The target is a KGK family protein from Pleurocapsales, possibly a single domain of it: MELNEFLKQCEDDDVLCWKENLFKFKTIKYAIEYTFIHKIGNKITESLKQHHNINISDTNWFENGIPFSILKSGYKGWQKGKLKIKVVLEFEPDEPEKPESPLDDIRQDINEKNI

The starting binder is an antibody Fv: VH: QVQLVQSGAEVKKPGSSVKVSCKASGGIFSNYFISWVRQAPGQGLEWMGRIVIKYDITNYAQKFQGRVTITADESTSTAYMELSSLRSEDTAVYYCASLNLYRSDDDDDFDIWGQGTMVTVSS VL: DIQMTQSPSSLSASVGDRVTITCRASQGDDDDVAWYQQKPGKAPKLLIYDTSRLKTGVPSRFSGSGSGTDFTFTISSLQPEDIATYYCQQDDLSSATFGGGTKVEIK

Predicted complex (target, then binder):
Amino acid sequence: MELNEFLKQCEDDDVLCWKENLFKFKTIKYAIEYTFIHKIGNKITESLKQHHNINISDTNWFENGIPFSILKSGYKGWQKGKLKIKVVLEFEPDEPEKPESPLDDIRQDINEKNI
Amino acid sequence: QVQLVQSGAEVKKPGSSVKVSCKASGGIFSNYFISWVRQAPGQGLEWMGRIVIKYDITNYAQKFQGRVTITADESTSTAYMELSSLRSEDTAVYYCASLNLYRSDDDDDFDIWGQGTMVTVSS
Amino acid sequence: DIQMTQSPSSLSASVGDRVTITCRASQGDDDDVAWYQQKPGKAPKLLIYDTSRLKTGVPSRFSGSGSGTDFTFTISSLQPEDIATYYCQQDDLSSATFGGGTKVEIK
């Protein structure tokens, strides 16, 4: 599971709040990863079998990926690789984050204007 | 190639505590959760709890809540189960079992059990 | 915690017989069931995960099915090496409850 820049700066023990409910960031990360890896992967494989008669025994859609070969239109050969689904968790603040320090903004401006 | 090696048999008095270790070798320790399962002589399997190593999240069976503590030390790739206020009915073989959080049906690391640790509680 | 009611507690059958073991979960929303085999003096061995998926290397005579609260484990043709105790396990985000077990013997 990938995180946006805001969430990459969060710690596992940081606290989330939903309608008076307080819980740690790690709790929701675990719930999301567990569900996609252990529940949704199986449902994808099941859907392919039920609706298209496609029997793929591997269910590792989300972390390791599933080995596939792809033949693109107009190409001569099969390209081997893995078909993998990535889950991205994002937090979008209602207001922009304040800089950590005014000096950090100044340092960035100096580096960009390298004379 | 993951292996789980548990600490040796223990004899304990009622009211004391026991701490069983489970050392993992091979694989990526943070990708597993370690379950603790016990079996009293002639009885069935009883799940006690687990630790999700990646997140340091513990879940305990309600029966053991308040008496069991499960921990892990990533630096030594070792999980621990401590059971307090021991009673004679806690006499059992205690297993640790590893499950790969990133499961694959082709992965030999999928279902790995320790050898078991006999804990005997007697006065 | 979810309760797993496994039945029968024991059974005796002949070589070649079809054997069926059932588990009922006290709650059944989107849960999957695993089936384990345990021989005397050994740690349990996983046979079936995610209700119906056979682990690599497990003989095809073993199968699992079910949904909701009701799950079934089947040995299509019992073999002498299948003498063991079998356990269902419900596994979810926060718990992994075992059924009471079924001891399988040969007549």

The site is a helical face running from K26 to E46, along with D12 and a loop stretch from I56 to N64. At the start, CDR-H2 covers K26, Y30 and E33, CDR-H3 reaches H38 and the loop, and the light chain meets Y30, Y34, K39, N42 and T59.

Binder residues are marked HC (heavy chain) or LC (light chain), unmarked residues are the target's, and numbering is sequential along each chain. Every structure and every gain, loss or tie below is computed rather than measured.

## Variant 1: HC 102, LC 32 and LC 93

Together, HC Y102->A, LC D32->T and LC L93->W are predicted to destabilize the complex. The variant cannot be placed reliably, so only the old contacts are known. Alanine removes a ring lying against I37 and E63, threonine gives up a salt bridge to K39, and tryptophan adds bulk where leucine fits against Y30, A31 and Y34. Any of these could be responsible.

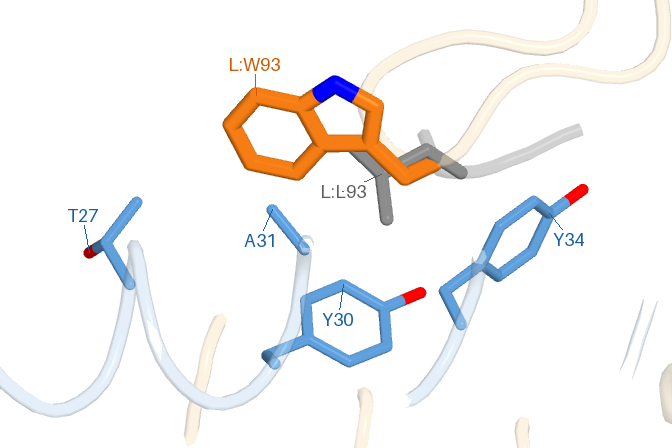
LC L93->W near T27, Y30, A31 and Y34, with the old side chain in gray, the new one in orange and target residues in blue. Only one of the repeated predictions is pictured each time, with dashes for its possible hydrogen bonds; a bond that most other predictions lack is treated as absent in the text.

## Variant 2: HC 57 and LC 32

HC I57->V with LC D32->N is expected to reduce affinity sharply. The model settles on no trustworthy binding mode. Both mutations look conservative, but valine shortens a side chain resting on K26 and Y30, and asparagine removes the charge that pairs with K39. Their effects can't be separated.

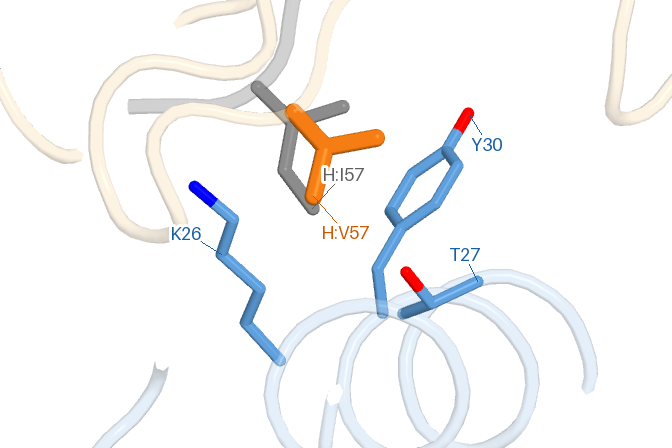
HC I57->V with K26, T27 and Y30.

## Variant 3: LC 32 and LC 92

LC D32->Y plus LC D92->T gives a better predicted binder, which becomes the running best. The tyrosine trades the K39 salt bridge for contact along H38, K39 and N42 and a hydrogen bond to the K39 backbone. LC T92 keeps the backbone hydrogen bond to Y34. Broader coverage of the helix plausibly outweighs the lost charge pair, though neither mutation is tested alone.

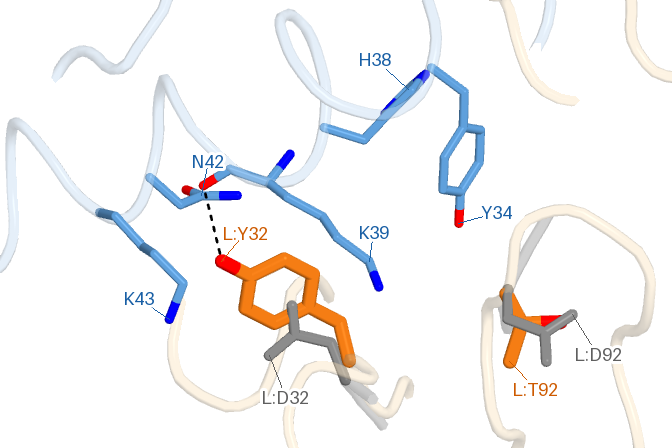
LC D32->Y and LC D92->T with Y34, H38, K39, N42 and K43.

## Variant 4: HC 55

HC Y55->K is predicted to be strongly deleterious. The tyrosine nestles among K26, K29, Y30 and E33, hydrogen bonding to E33 and, through its backbone, to K26. With lysine, the placement becomes uncertain. Lysine could in principle pair with E33, but it lacks the ring's flat surface and brings positive charge near K26 and K29.

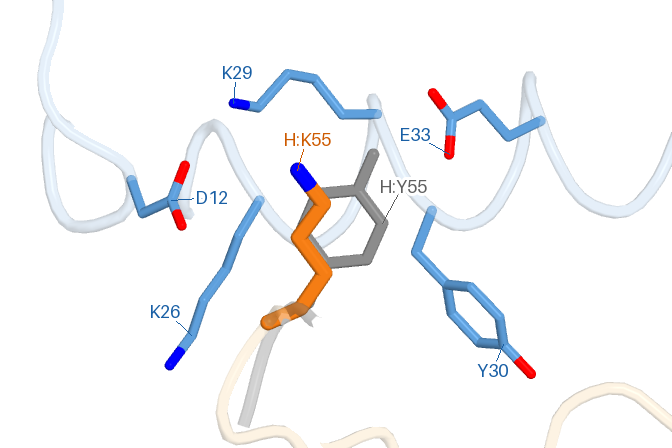
HC Y55->K, overlaid on the earlier design's pose, with D12, K26, K29, Y30 and E33.

## Variant 5: HC 105

The mutation HC D105->E is predicted to be neutral. Aspartate sits close to the like charge of D58, while the longer glutamate hydrogen bonds to S57. That looks favorable, but a polar bond with a flexible side chain may gain little over a bond with water. The running best keeps aspartate.

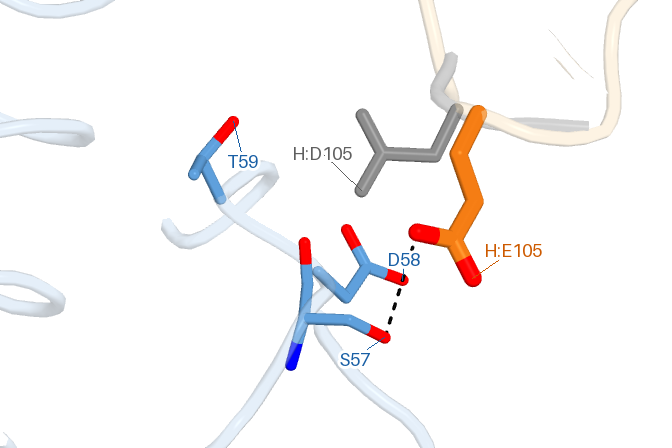
HC D105->E with S57, D58 and T59.

## Variant 6: HC 104

With HC S104->Q, expected affinity is essentially unchanged. Serine only grazes N60, whereas glutamine lies against N60 and E63 and hydrogen bonds to the N64 backbone. However, HC R103 loses its backbone hydrogen bond to N60, so gain and loss may cancel. The mutation is not kept.

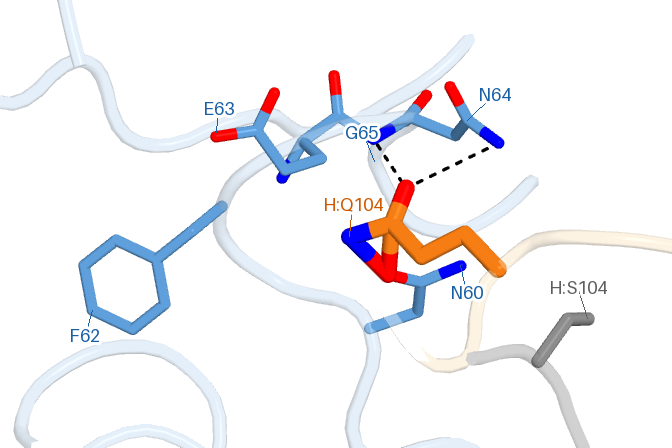
HC S104->Q with N60, F62, E63 and N64.

## Variant 7: HC 52, HC 103 and LC 30

Combining HC V52->L, HC R103->T and LC D30->Q makes a much poorer predicted binder. There is no dependable structure to inspect. Leucine may crowd Y30, which valine already touches, and threonine may be too short to keep the arginine's hydrogen bond to H38. LC D30 only skims K39 and K43, although its charge could still matter.

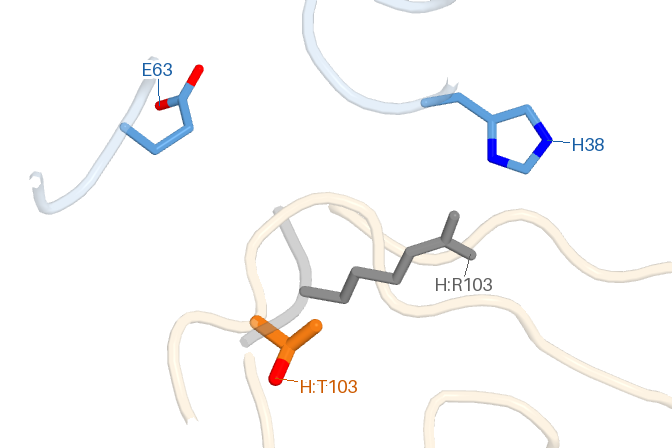
HC R103->T with H38 and E63.

## Variant 8: HC 101, HC 105 and LC 93

HC L101->W, HC D105->P and LC L93->P are, as a set, predicted to be neutral. Tryptophan leans on H38 in place of a backbone hydrogen bond, and HC P105 removes the charge near D58 while just brushing T59. LC P93 keeps the contacts with Y30 and Y34 but not A31. Backbone hydrogen bonds from HC R103 to N60 and LC T92 to Y34 also disappear, perhaps offsetting any gains. None of the mutations is carried forward.

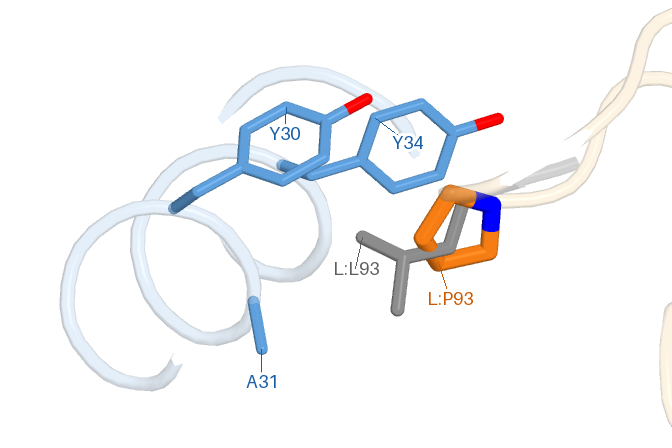
LC L93->P with Y30, A31 and Y34.

## Variant 9: HC 55 and LC 53

The pair HC Y55->R and LC R53->E is predicted to destabilize the complex severely. Its binding geometry is unresolved. The tyrosine ring is again exchanged for a positive side chain. Meanwhile, an arginine that touches T59 and hydrogen bonds to the S57 backbone becomes an acid near D58. Variant 4 suggests that losing the tyrosine could be enough by itself.

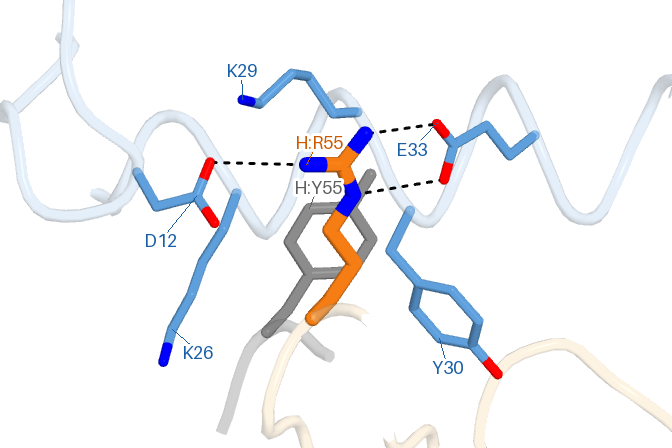
HC Y55->R with D12, K26, K29, Y30 and E33.

## Variant 10: HC 55 and HC 103

HC Y55->D together with HC R103->N is expected to reduce affinity greatly. Again no credible placement emerges. Aspartate might suit K26 and K29, but it is short and could repel E33, while asparagine may not reach H38 as arginine does. Neither charge works in place of HC Y55, which points to the ring itself, though only lysine is tested alone.

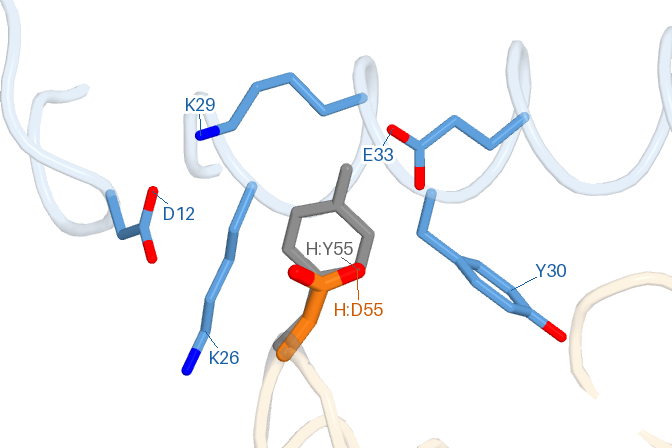
HC Y55->D with D12, K26, K29, Y30 and E33.

## Variant 11: HC 33

HC F33->M is predicted to stabilize the complex and joins the running best. Both side chains touch Y30 and Y34, and the differences appear in CDR-H3. HC L99 now contacts H38, HC N100 makes a backbone hydrogen bond to H38, and HC L101 reaches Y30, while HC R103 loses its backbone bond to N60. The slimmer, flexible methionine probably lets that loop settle against the helix.

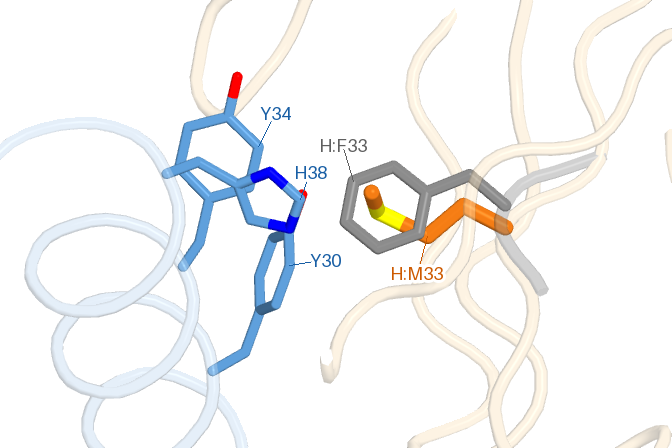
HC F33->M with Y30, Y34 and H38.

## Variant 12: HC 104 and LC 30

Introducing HC S104->I and LC D30->W leaves predicted affinity about the same. Serine scarcely reaches N64, whereas the isoleucine's backbone hydrogen bonds to N60 and N64. Tryptophan spreads over K39, I40 and K43, but the salt bridges from LC D30 to K39 and LC D31 to K43 are lost. New surface seems to balance lost charge pairing, and the running best stands.

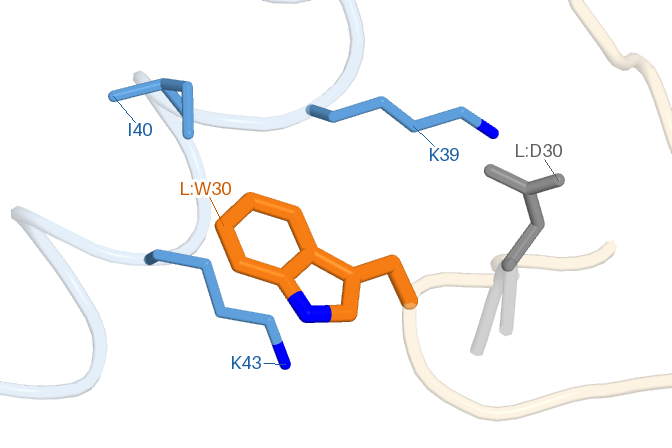
LC D30->W with K39, I40 and K43.

## Variant 13: LC 50, LC 91 and LC 93

LC D50->Y, LC D91->E and LC L93->N are jointly expected to enhance affinity, and all are carried forward. The tyrosine extends a contact with N42 to cover H38 as well, and its hydrogen bond moves from N42 to H38. Glutamate gives up hydrogen bonds to Y34 and K39 and hardly meets Y34. Asparagine keeps the contacts with Y30 and Y34 but lets go of A31.

Elsewhere, HC Y102 gains a backbone hydrogen bond to N64 and HC S104 engages I37 and T59, while the light chain loses contacts with K43 and E46. The new ring and the repositioned CDR-H3 are plausible sources of the gain, but no single mutation can be credited.

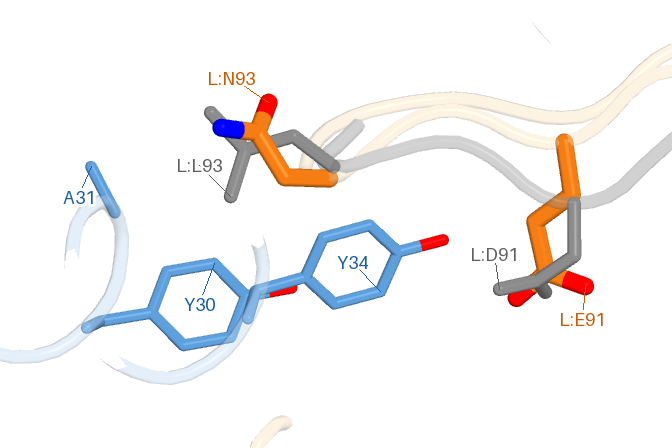
LC L93->N and LC D91->E with Y30, A31 and Y34.

## Variant 14: HC 33 and LC 92

HC M33->F and LC T92->D, which restore starting residues, are predicted to be highly deleterious. Both positions keep their direct contacts. However, HC N100 loses its backbone hydrogen bond to H38, and HC L101 shifts from Y30 and Y34 toward H38. This partly reverses the changes in variant 11 and supports an indirect role for methionine, though the aspartate may contribute too.

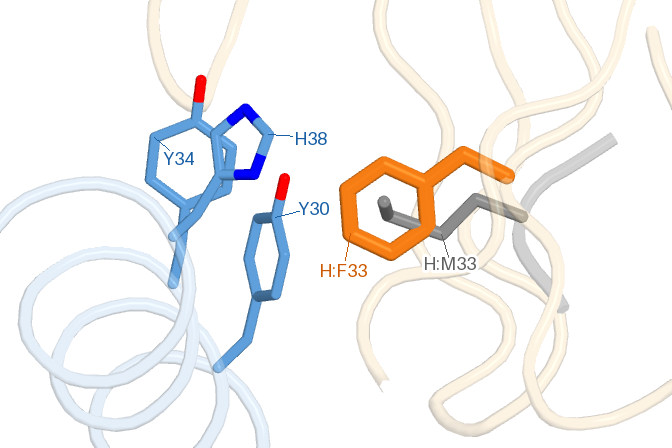
HC M33->F with Y30, Y34 and H38.

## Variant 15: HC 56 and LC 53

HC D56->N with LC R53->K yields a poorer predicted binder. HC 56 stays at the fringe of K26 either way. The arginine hydrogen bonds to N42, forms a salt bridge with E46 and touches T59, whereas lysine only bonds to the S57 backbone. CDR-H3 also rearranges around H38 and loses the HC Y102 bond to N64. Arginine's broad guanidinium may bridge helix and loop better, but the charge lost near K26 could also count.

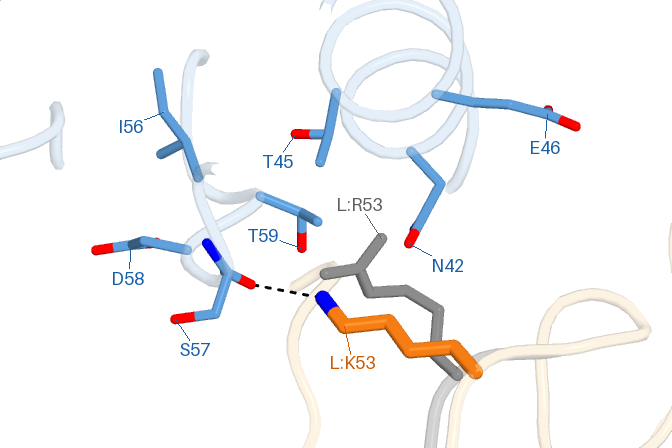
LC R53->K with N42, T45, E46, S57 and T59.

## Variant 16: HC 104 and LC 32

The combination of HC S104->I and LC Y32->D is expected to reduce affinity. By now the serine hydrogen bonds to T59 and N60 through both side chain and backbone, and isoleucine replaces this network with contact against H38, G41 and T59. Aspartate regains the K39 salt bridge but abandons N42. Bonds from LC D31 to K39, LC Y50 to H38 and HC Y102 to N64 also go. The same isoleucine appears in the neutral variant 12, when serine has little to lose, so context or the missing tyrosine may explain the difference.

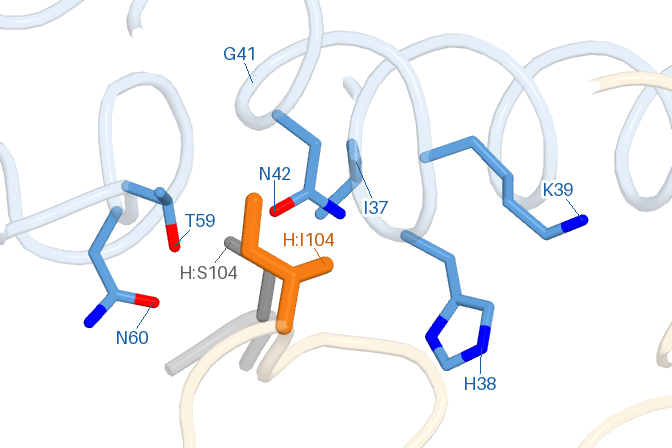
HC S104->I with I37, H38, G41, T59 and N60.

## The resulting design

The overall best is variant 13, a much better predicted binder than the start, with a confidently modelled interface. It carries HC F33->M, LC D32->Y, LC D50->Y, LC D91->E, LC D92->T and LC L93->N.

Its sequence is: VH: QVQLVQSGAEVKKPGSSVKVSCKASGGIFSNYMISWVRQAPGQGLEWMGRIVIKYDITNYAQKFQGRVTITADESTSTAYMELSSLRSEDTAVYYCASLNLYRSDDDDDFDIWGQGTMVTVSS VL: DIQMTQSPSSLSASVGDRVTITCRASQGDDDYVAWYQQKPGKAPKLLIYYTSRLKTGVPSRFSGSGSGTDFTFTISSLQPEDIATYYCQQETNSSATFGGGTKVEIK

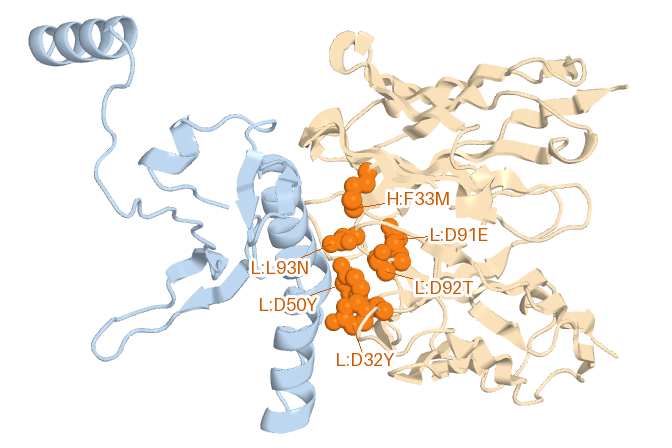
The whole final complex, with the target in pale blue, the binder in pale orange and side chains that differ from the start as orange spheres.

## What this target wants

The predictions favor covering the helical face with aromatic and nonpolar side chains that leave room for hydrogen bonds. The clearest single-mutation evidence supports tyrosine at HC 55, among K26, K29, Y30 and E33, and flexible methionine at HC 33, against Y30 and Y34. HC V52, HC I57 and HC L101 complete the nonpolar surface around Y30, and HC Y102 covers I37 and E63.

Evidence from combined mutations favors tyrosines at LC 32 and LC 50 along H38, K39 and N42, threonine at LC 92, arginine at LC 53 between E46 and T59, and a small hydrogen-bonding serine at HC 104 once it meets T59 and N60. HC K54 and LC D31 supply complementary charges for E33 and K39, while HC 105 appears tolerant.

The predictions argue against charged replacements for HC Y55, phenylalanine at HC 33, and giving up a tyrosine's broad coverage merely to gain a salt bridge. They also favor judging each mutation by its effect on CDR-H3, since an added contact can come at the cost of a neighboring one.